Researcher: The surface this binder covers is a largely hydrophobic helical face, bordered by strands and loops, on UPF0102 protein SAMN02799622_03723 from Hyphomicrobiales.

The target's sequence is: MNGALPDRTARRRAAYRRGHYAEWLALAALMLKGYWPIGRRVSIAGGEIDLVVQRWNTIVFVEVKARAKRDDARDAINAAKRRRFSRAVRAWIGRNGWCSGATFRADAVFVGAREWPAHVEQIFTIEGL

The starting minibinder, of 70 residues, is: MSRVRRFLFYFQRALRRYQRRRGLPPPEPLDESLLRRIDADPERVFREIVRRYDLDPDALAELIEAVFAQ

Folding the sequences together gives this model.
């Protein structure tokens, strides 16, 4: 009865390609604004940070959202996700003492189909800084 | 500007490999005219490249990934 069910492999490949596309396009869009990548897919302290980028004295921790439309901002990061993200950021800063005195910010990049990424600065305040 | 220039240099290297495999014309030279246009409106130049080479999302992701994969 395979004809009645969607191809699970095809769905998994599509989900992978959306995530792969979104992260790389988001990074390219940030680099064209002068940001430089200093971390990617950072997993630390039980949380994850999709991208860490730097421009001048500002270090930005980035969440990448691969949505069909960039207006899906209603799916904002919930409180539990923000706590995990903030914990990961604090741990990353603790491991990277060279960044003492930098400005820290949390941004999101929304990537939709055939649209230029929507970069939203300071999507939330990083807790515990 | 050197970070944007580095990105563009490696992106064009990746694009040259892509165009050769597809039989497409070579990319525009990375010269001061191109750099000024990118500085003025990077989104427009990016969209022109995507259209010129008919880059689908997978191809675009591979090109960008190649910039960071060395």
């Amino acid at each position: 009865m395979n004809g009645a069910l969607p191809d699970r492999t095809a769905r998994r490949r599509a989900a992978y390609r959306r995530g792969h596309y979104a992260e790389w396009l988001a990074l390219a869009a940030l680099m064209l604004k002068g940001y430089w990548p200093i971390g990617r897919r950072v997993s630390i302290a039980g949380g994850e940070i999709d991208l860490v980028v730097q421009r001048w004295n500002t270090i930005v921790f980035v969440e990448v959202k691969a949505r069909a439309k960039r207006d899906d901002a209603r799916d904002a990061i919930n409180a539990a996700k923000r706590r995990r993200f903030s914990r990961a950021v604090r741990a990353w800063i603790g491991r990277n003492g060279w960044c003492s005195g930098a400005t820290f910010r949390a941004d999101a990049v929304f990537v939709g189909a055939r649209e230029w990424p929507a970069h939203v600065e300071q999507i939330f305040t990083i807790e515990g800084l | 500007m050197s970070r944007v220039r580095r990105f563009l240099f490696y992106f064009q290297r990746a694009l040259r490999r892509y165009q050769r495999r597809r039989g497409l014309p070579p990319p525009e030279p990375l010269d001061e005219s191109l750099l000024r246009r990118i500085d003025a409106d990077p989104e427009r130049v990016f969209r022109e490249i995507v259209r010129r080479y008919d880059l689908d999302p997978d191809a675009l992701a591979e090109l960008i990934e190649a910039v960071f994969a060395q």

Modeller: All structures and binding outcomes here are computed, and none is measured. Each variant is compared with the working design, the best so far.

Researcher: What do F46W in helix 3 and E65K in helix 4 do?

Modeller: Predicted binding is about the same, so neither is kept. The starting design has no reliable placement on the target. Here W46 meets target L25 and W116, and K65 meets target W24, without evident benefit.

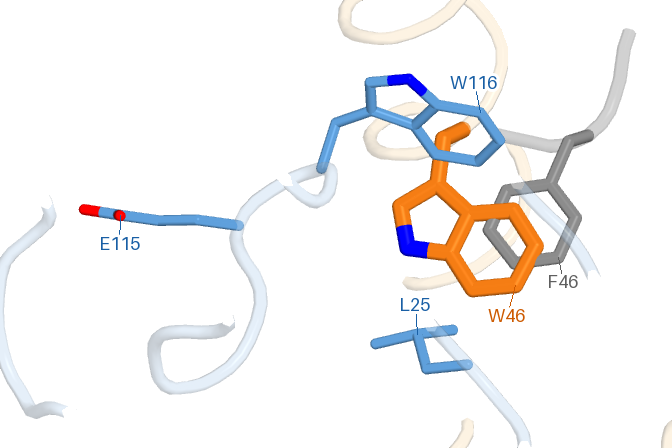
F46W near target L25, E115 and W116, with the old side chain gray, the new one orange and target residues blue. Each close-up shows one of several predicted models, with close polar atoms joined by dashes; the text goes by what most predictions agree on, which may be fewer bonds.

Researcher: And F7L in helix 1, with D58E in helix 4?

Modeller: The predicted effect is neutral. Both substitutions conserve side-chain character, and L7 only grazes target L32, as E58 does target Y21.

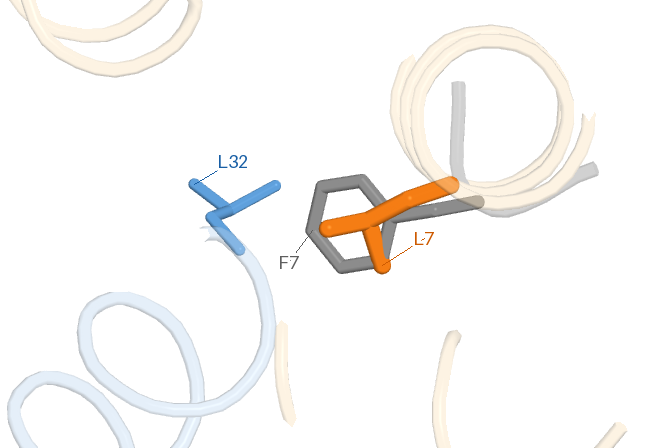
F7L near target L32, with the old binder overlaid on the new pose.

Researcher: What about F7V with P57K in helix 4?

Modeller: Predicted binding is weaker. Valine offers less hydrophobic surface and lysine adds charge, but with neither design reliably placed, contacts cannot explain the loss.

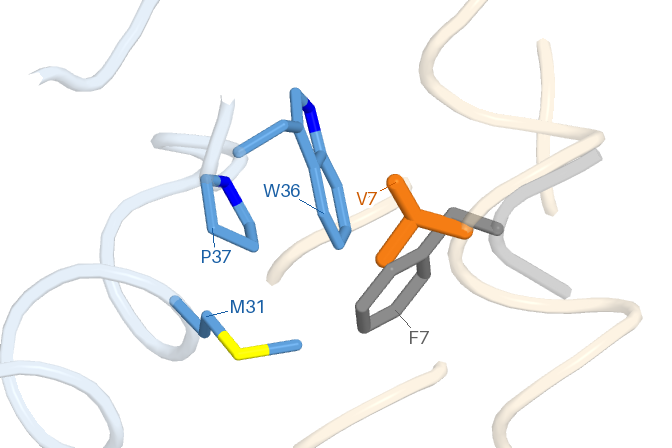
F7V near target M31, W36 and P37, with the old binder overlaid on the new pose.

Researcher: F46V with P57A?

Modeller: Affinity is expected to stay about level. Both side chains shrink, and the binder's position remains uncertain.

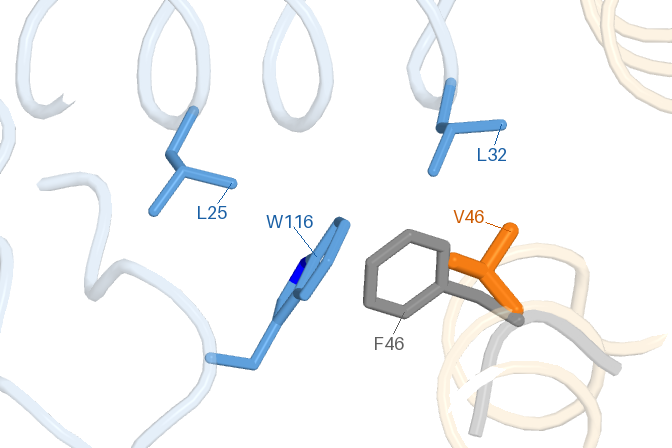
F46V near target L25, L32 and W116.

Researcher: R3S and F7M in helix 1, plus P42M in helix 3?

Modeller: This design underperforms in silico. It gives up a charge, an aromatic ring and a proline, with no dependable pose to show which matters.

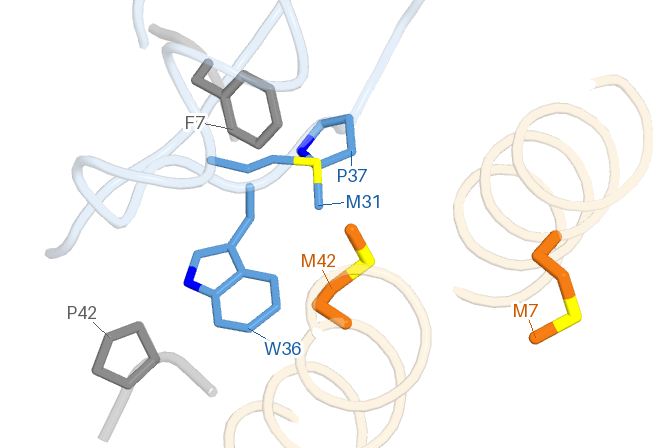
P42M and F7M with target M31, W36 and P37, the old binder overlaid on the new pose.

Researcher: How do R3Y, F46V and E65Y fare?

Modeller: The predicted effect is negative. Tyrosines replace two charged residues while position 46 loses its ring, but the placement is too uncertain to supply a reason.

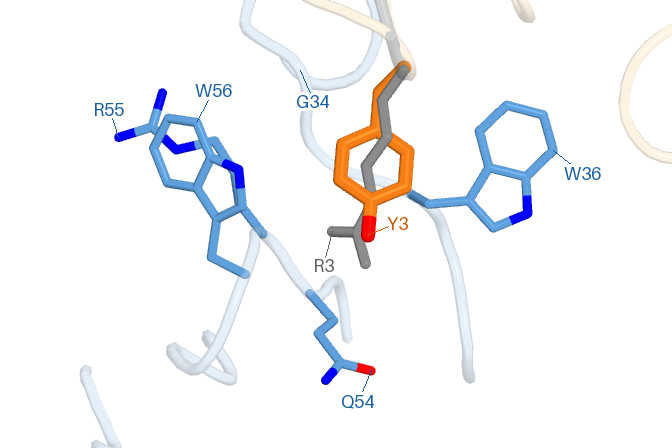
R3Y near target G34, W36 and Q54.

Researcher: V4A and F7E, both in helix 1?

Modeller: They bring a predicted loss, so the start remains the working design. Removing hydrophobic bulk and adding charge may suit this oily face poorly, though no trustworthy contacts confirm that.

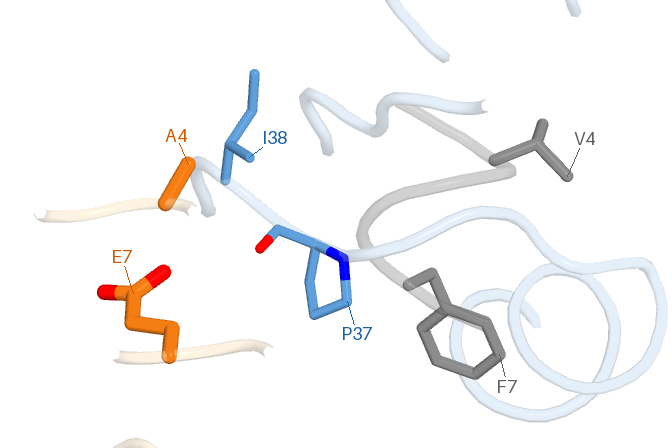
F7E and V4A with target P37 and I38, the old binder overlaid on the new pose.

Researcher: A61V and F68W in helix 4?

Modeller: Predicted binding hardly changes, and neither is kept. V61 lies against target H20, Y21 and W24, and W68 against target W24, L27 and P37, yet these contacts bring no advantage over the uncertainly placed start.

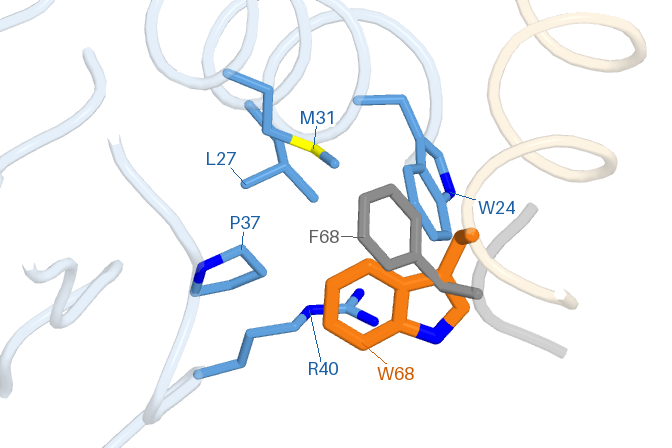
F68W near target W24, L27 and P37.

Researcher: What happens with R3P, V4I and D58Y?

Modeller: There is a large predicted gain, and this becomes the working design. The binder now has a defined pose, with P3 against target W36, I4 against target L32 and G34, and Y58 against target R17. Proline may steady the start of helix 1 while isoleucine adds hydrophobic reach, but no substitution can be credited alone.

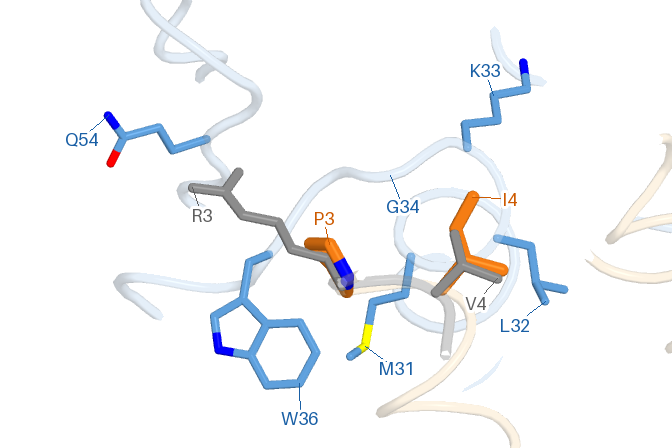
R3P and V4I near target L32, G34 and W36.

Researcher: Y18H in helix 1, with I64M in helix 4?

Modeller: Predicted binding is much stronger, and both carry forward. Binder position 18 has no lasting target contact before or after. I64 touches target W24, L25 and A28, whereas M64 exchanges L25 for L27.

The pose shifts, bringing binder P3, Y10 and F46 against target G34, W36 and A28 respectively, while binder F68 leaves target L27. Flexible methionine may let the helices settle better, though H18 could contribute indirectly.

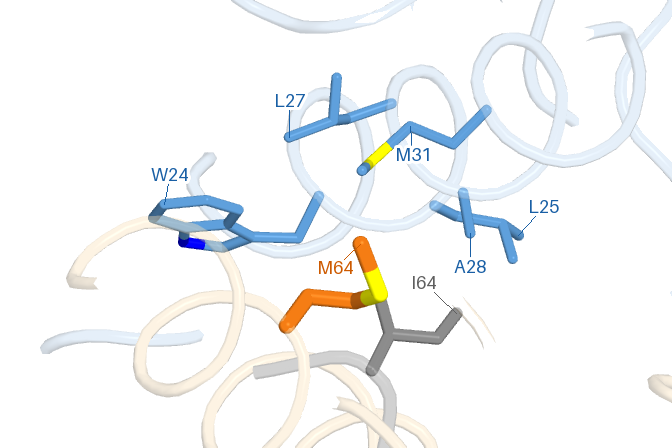
I64M near target W24, L25, L27 and A28.

Researcher: Y58D, restoring the aspartate, with F68Y?

Modeller: The pair is expected to enhance affinity and joins the working design. Y58, which by now rests against target R12, R13 and Y16, gives way to an aspartate with no persistent contact. Y68 keeps phenylalanine's contacts with target W24, P37 and R40 and adds a hydrogen bond to the R40 backbone. That bond plausibly helps, although a negative charge near the target's arginines might too.

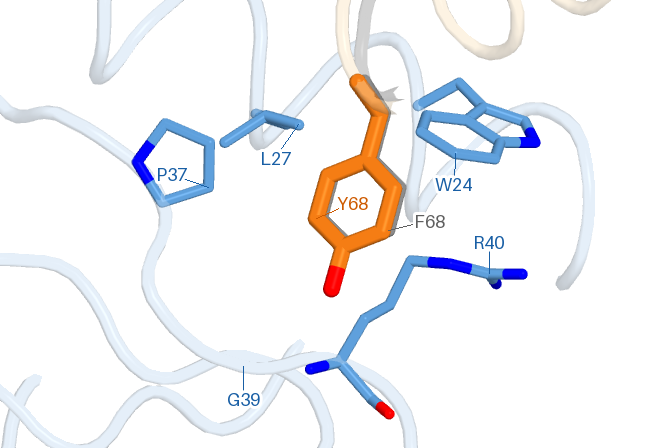
F68Y near target W24, P37 and R40.

Researcher: E43I in helix 3, with Y68D?

Modeller: Predicted binding is far weaker. In the working design, E43 lies against target L32 and W116 and hydrogen-bonds to W116, while Y68 bonds to target R40. The variant has no reliable pose, perhaps because isoleucine's side chain cannot hydrogen-bond and aspartate cannot replace tyrosine's ring.

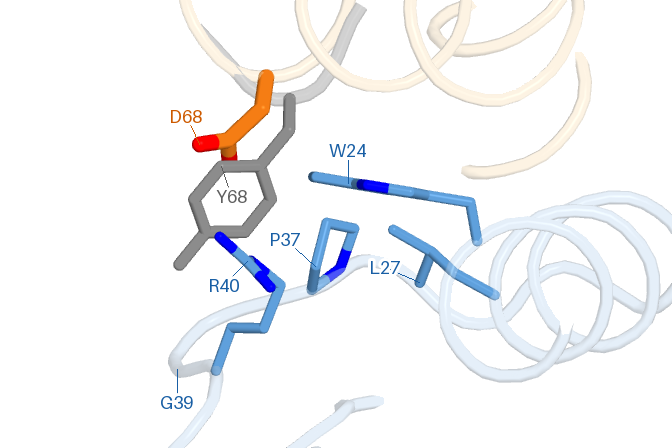
Y68D near target W24, P37 and R40, with the variant overlaid on the earlier pose.

Researcher: E43M with P57Y?

Modeller: The predicted effect is strongly negative. The pose shifts: M43 meets target M31, G34 and W36, without glutamate's bond to target W116. Position 57 leaves target Y21 for L25, R114, E115 and W116, bonding to the W116 backbone. Binder I4 loses target L32 and K33 and moves onto W36. The new contacts apparently fail to compensate for the old arrangement.

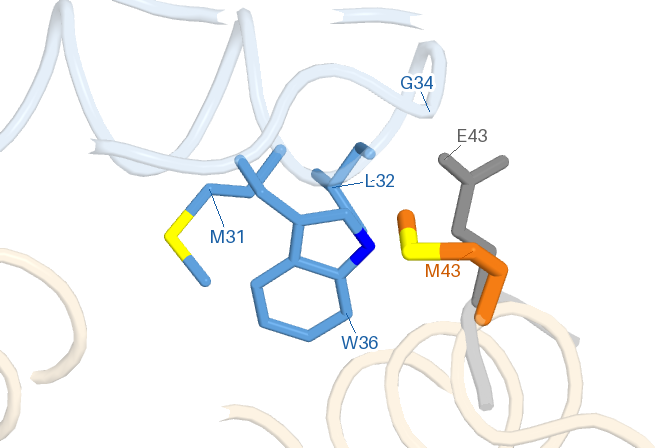
E43M near target M31, G34 and W36, with the old binder overlaid on the new pose.

Researcher: How about E65D and Y68L?

Modeller: That design underperforms by a wide margin in silico. Position 65 still touches target W24. L68 keeps target W24 and R40 and gains L27, but loses P37 and the backbone hydrogen bond. Binder Y10 also leaves target W36. Hydrophobicity alone may be insufficient at position 68, though D65 could share the blame.

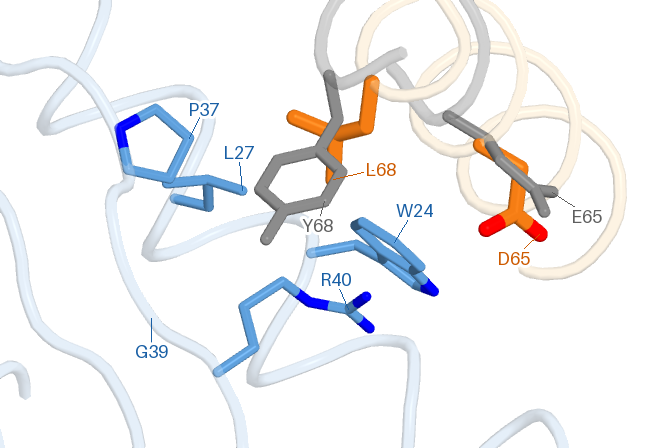
Y68L and E65D near target W24, L27, P37 and R40.

Researcher: P3D, F7S and E65G?

Modeller: They are expected to reduce affinity sharply. Position 3 stays against target G34. F7 spans target A28, M31 and L32, whereas S7 reaches only M31, bonding to its backbone, and G65 scarcely reaches target W24. Binder F11 takes over F7's patch, but binder I4 and L8 lose contacts. Lost hydrophobic bulk and a helix loosened by glycine are both plausible causes.

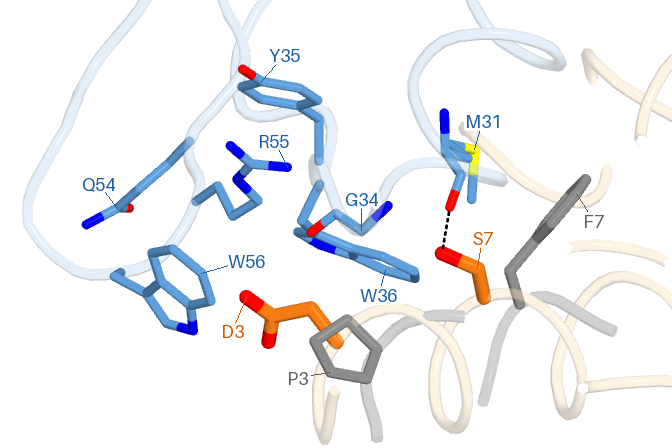
F7S and P3D near target M31, G34 and W36.

Researcher: I4M with Y68A?

Modeller: The predicted loss is large. I4 contacts target L32, K33 and G34, but M4 retains only L32. A68 keeps target W24 while losing P37, R40 and the hydrogen bond, and binder L8 leaves target L32. Both helices seem to lose grip.

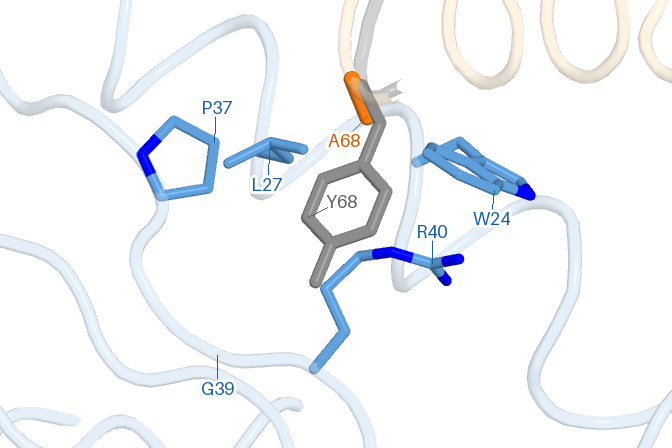
Y68A near target W24, P37 and R40.

Researcher: R47V in helix 3, with E65W?

Modeller: Predicted binding is essentially unchanged, so the working design stands. Position 47 still meets target W116, and position 65 target W24, suggesting that these contacts tolerate quite different side chains.

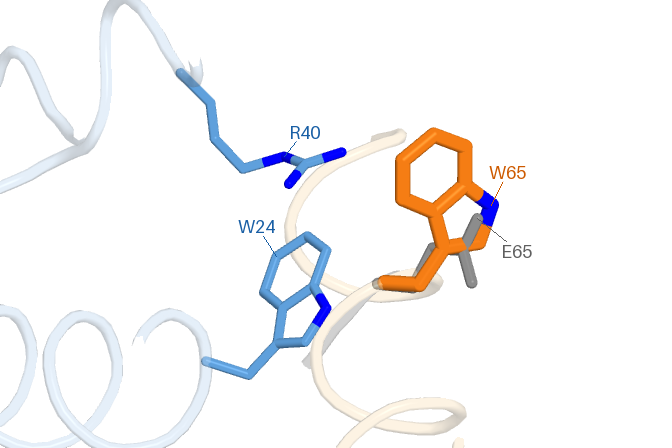
E65W near target W24 and R40.

Researcher: Which design is best overall?

Modeller: The one carrying R3P, V4I, Y18H, I64M and F68Y. It far outperforms the start in silico and has a confidently predicted interface.

Its sequence is: MSPIRRFLFYFQRALRRHQRRRGLPPPEPLDESLLRRIDADPERVFREIVRRYDLDPDALAELMEAVYAQ

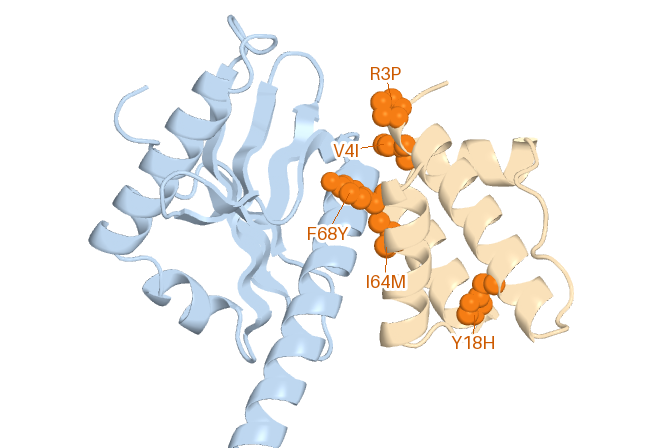
The final complex, with the target pale blue, the binder pale orange and side chains that differ from the start as orange spheres.

Researcher: What does this target want from a binder?

Modeller: The predictions favor hydrophobic cover along the target helix from W24 to L32, with hydrogen bonds at its borders. Since the substitutions come in groups, individual preferences are inferences.

In binder helix 1, they favor proline at 3 and isoleucine at 4 beside target G34, and a bulky hydrophobe such as F7 over target A28, M31 and L32. In helix 3, F46 covers target A28, L32 and W116, while E43 hydrogen-bonds to that tryptophan. In helix 4, they favor flexible M64 against target W24, L27 and A28, and Y68, whose ring meets target W24 and P37 while its hydroxyl can reach the R40 backbone.

Binder positions 47 and 65 appear more permissive. The predictions argue against small or charged residues at 7, nonaromatic residues at 68, and hydrophobic replacements for E43.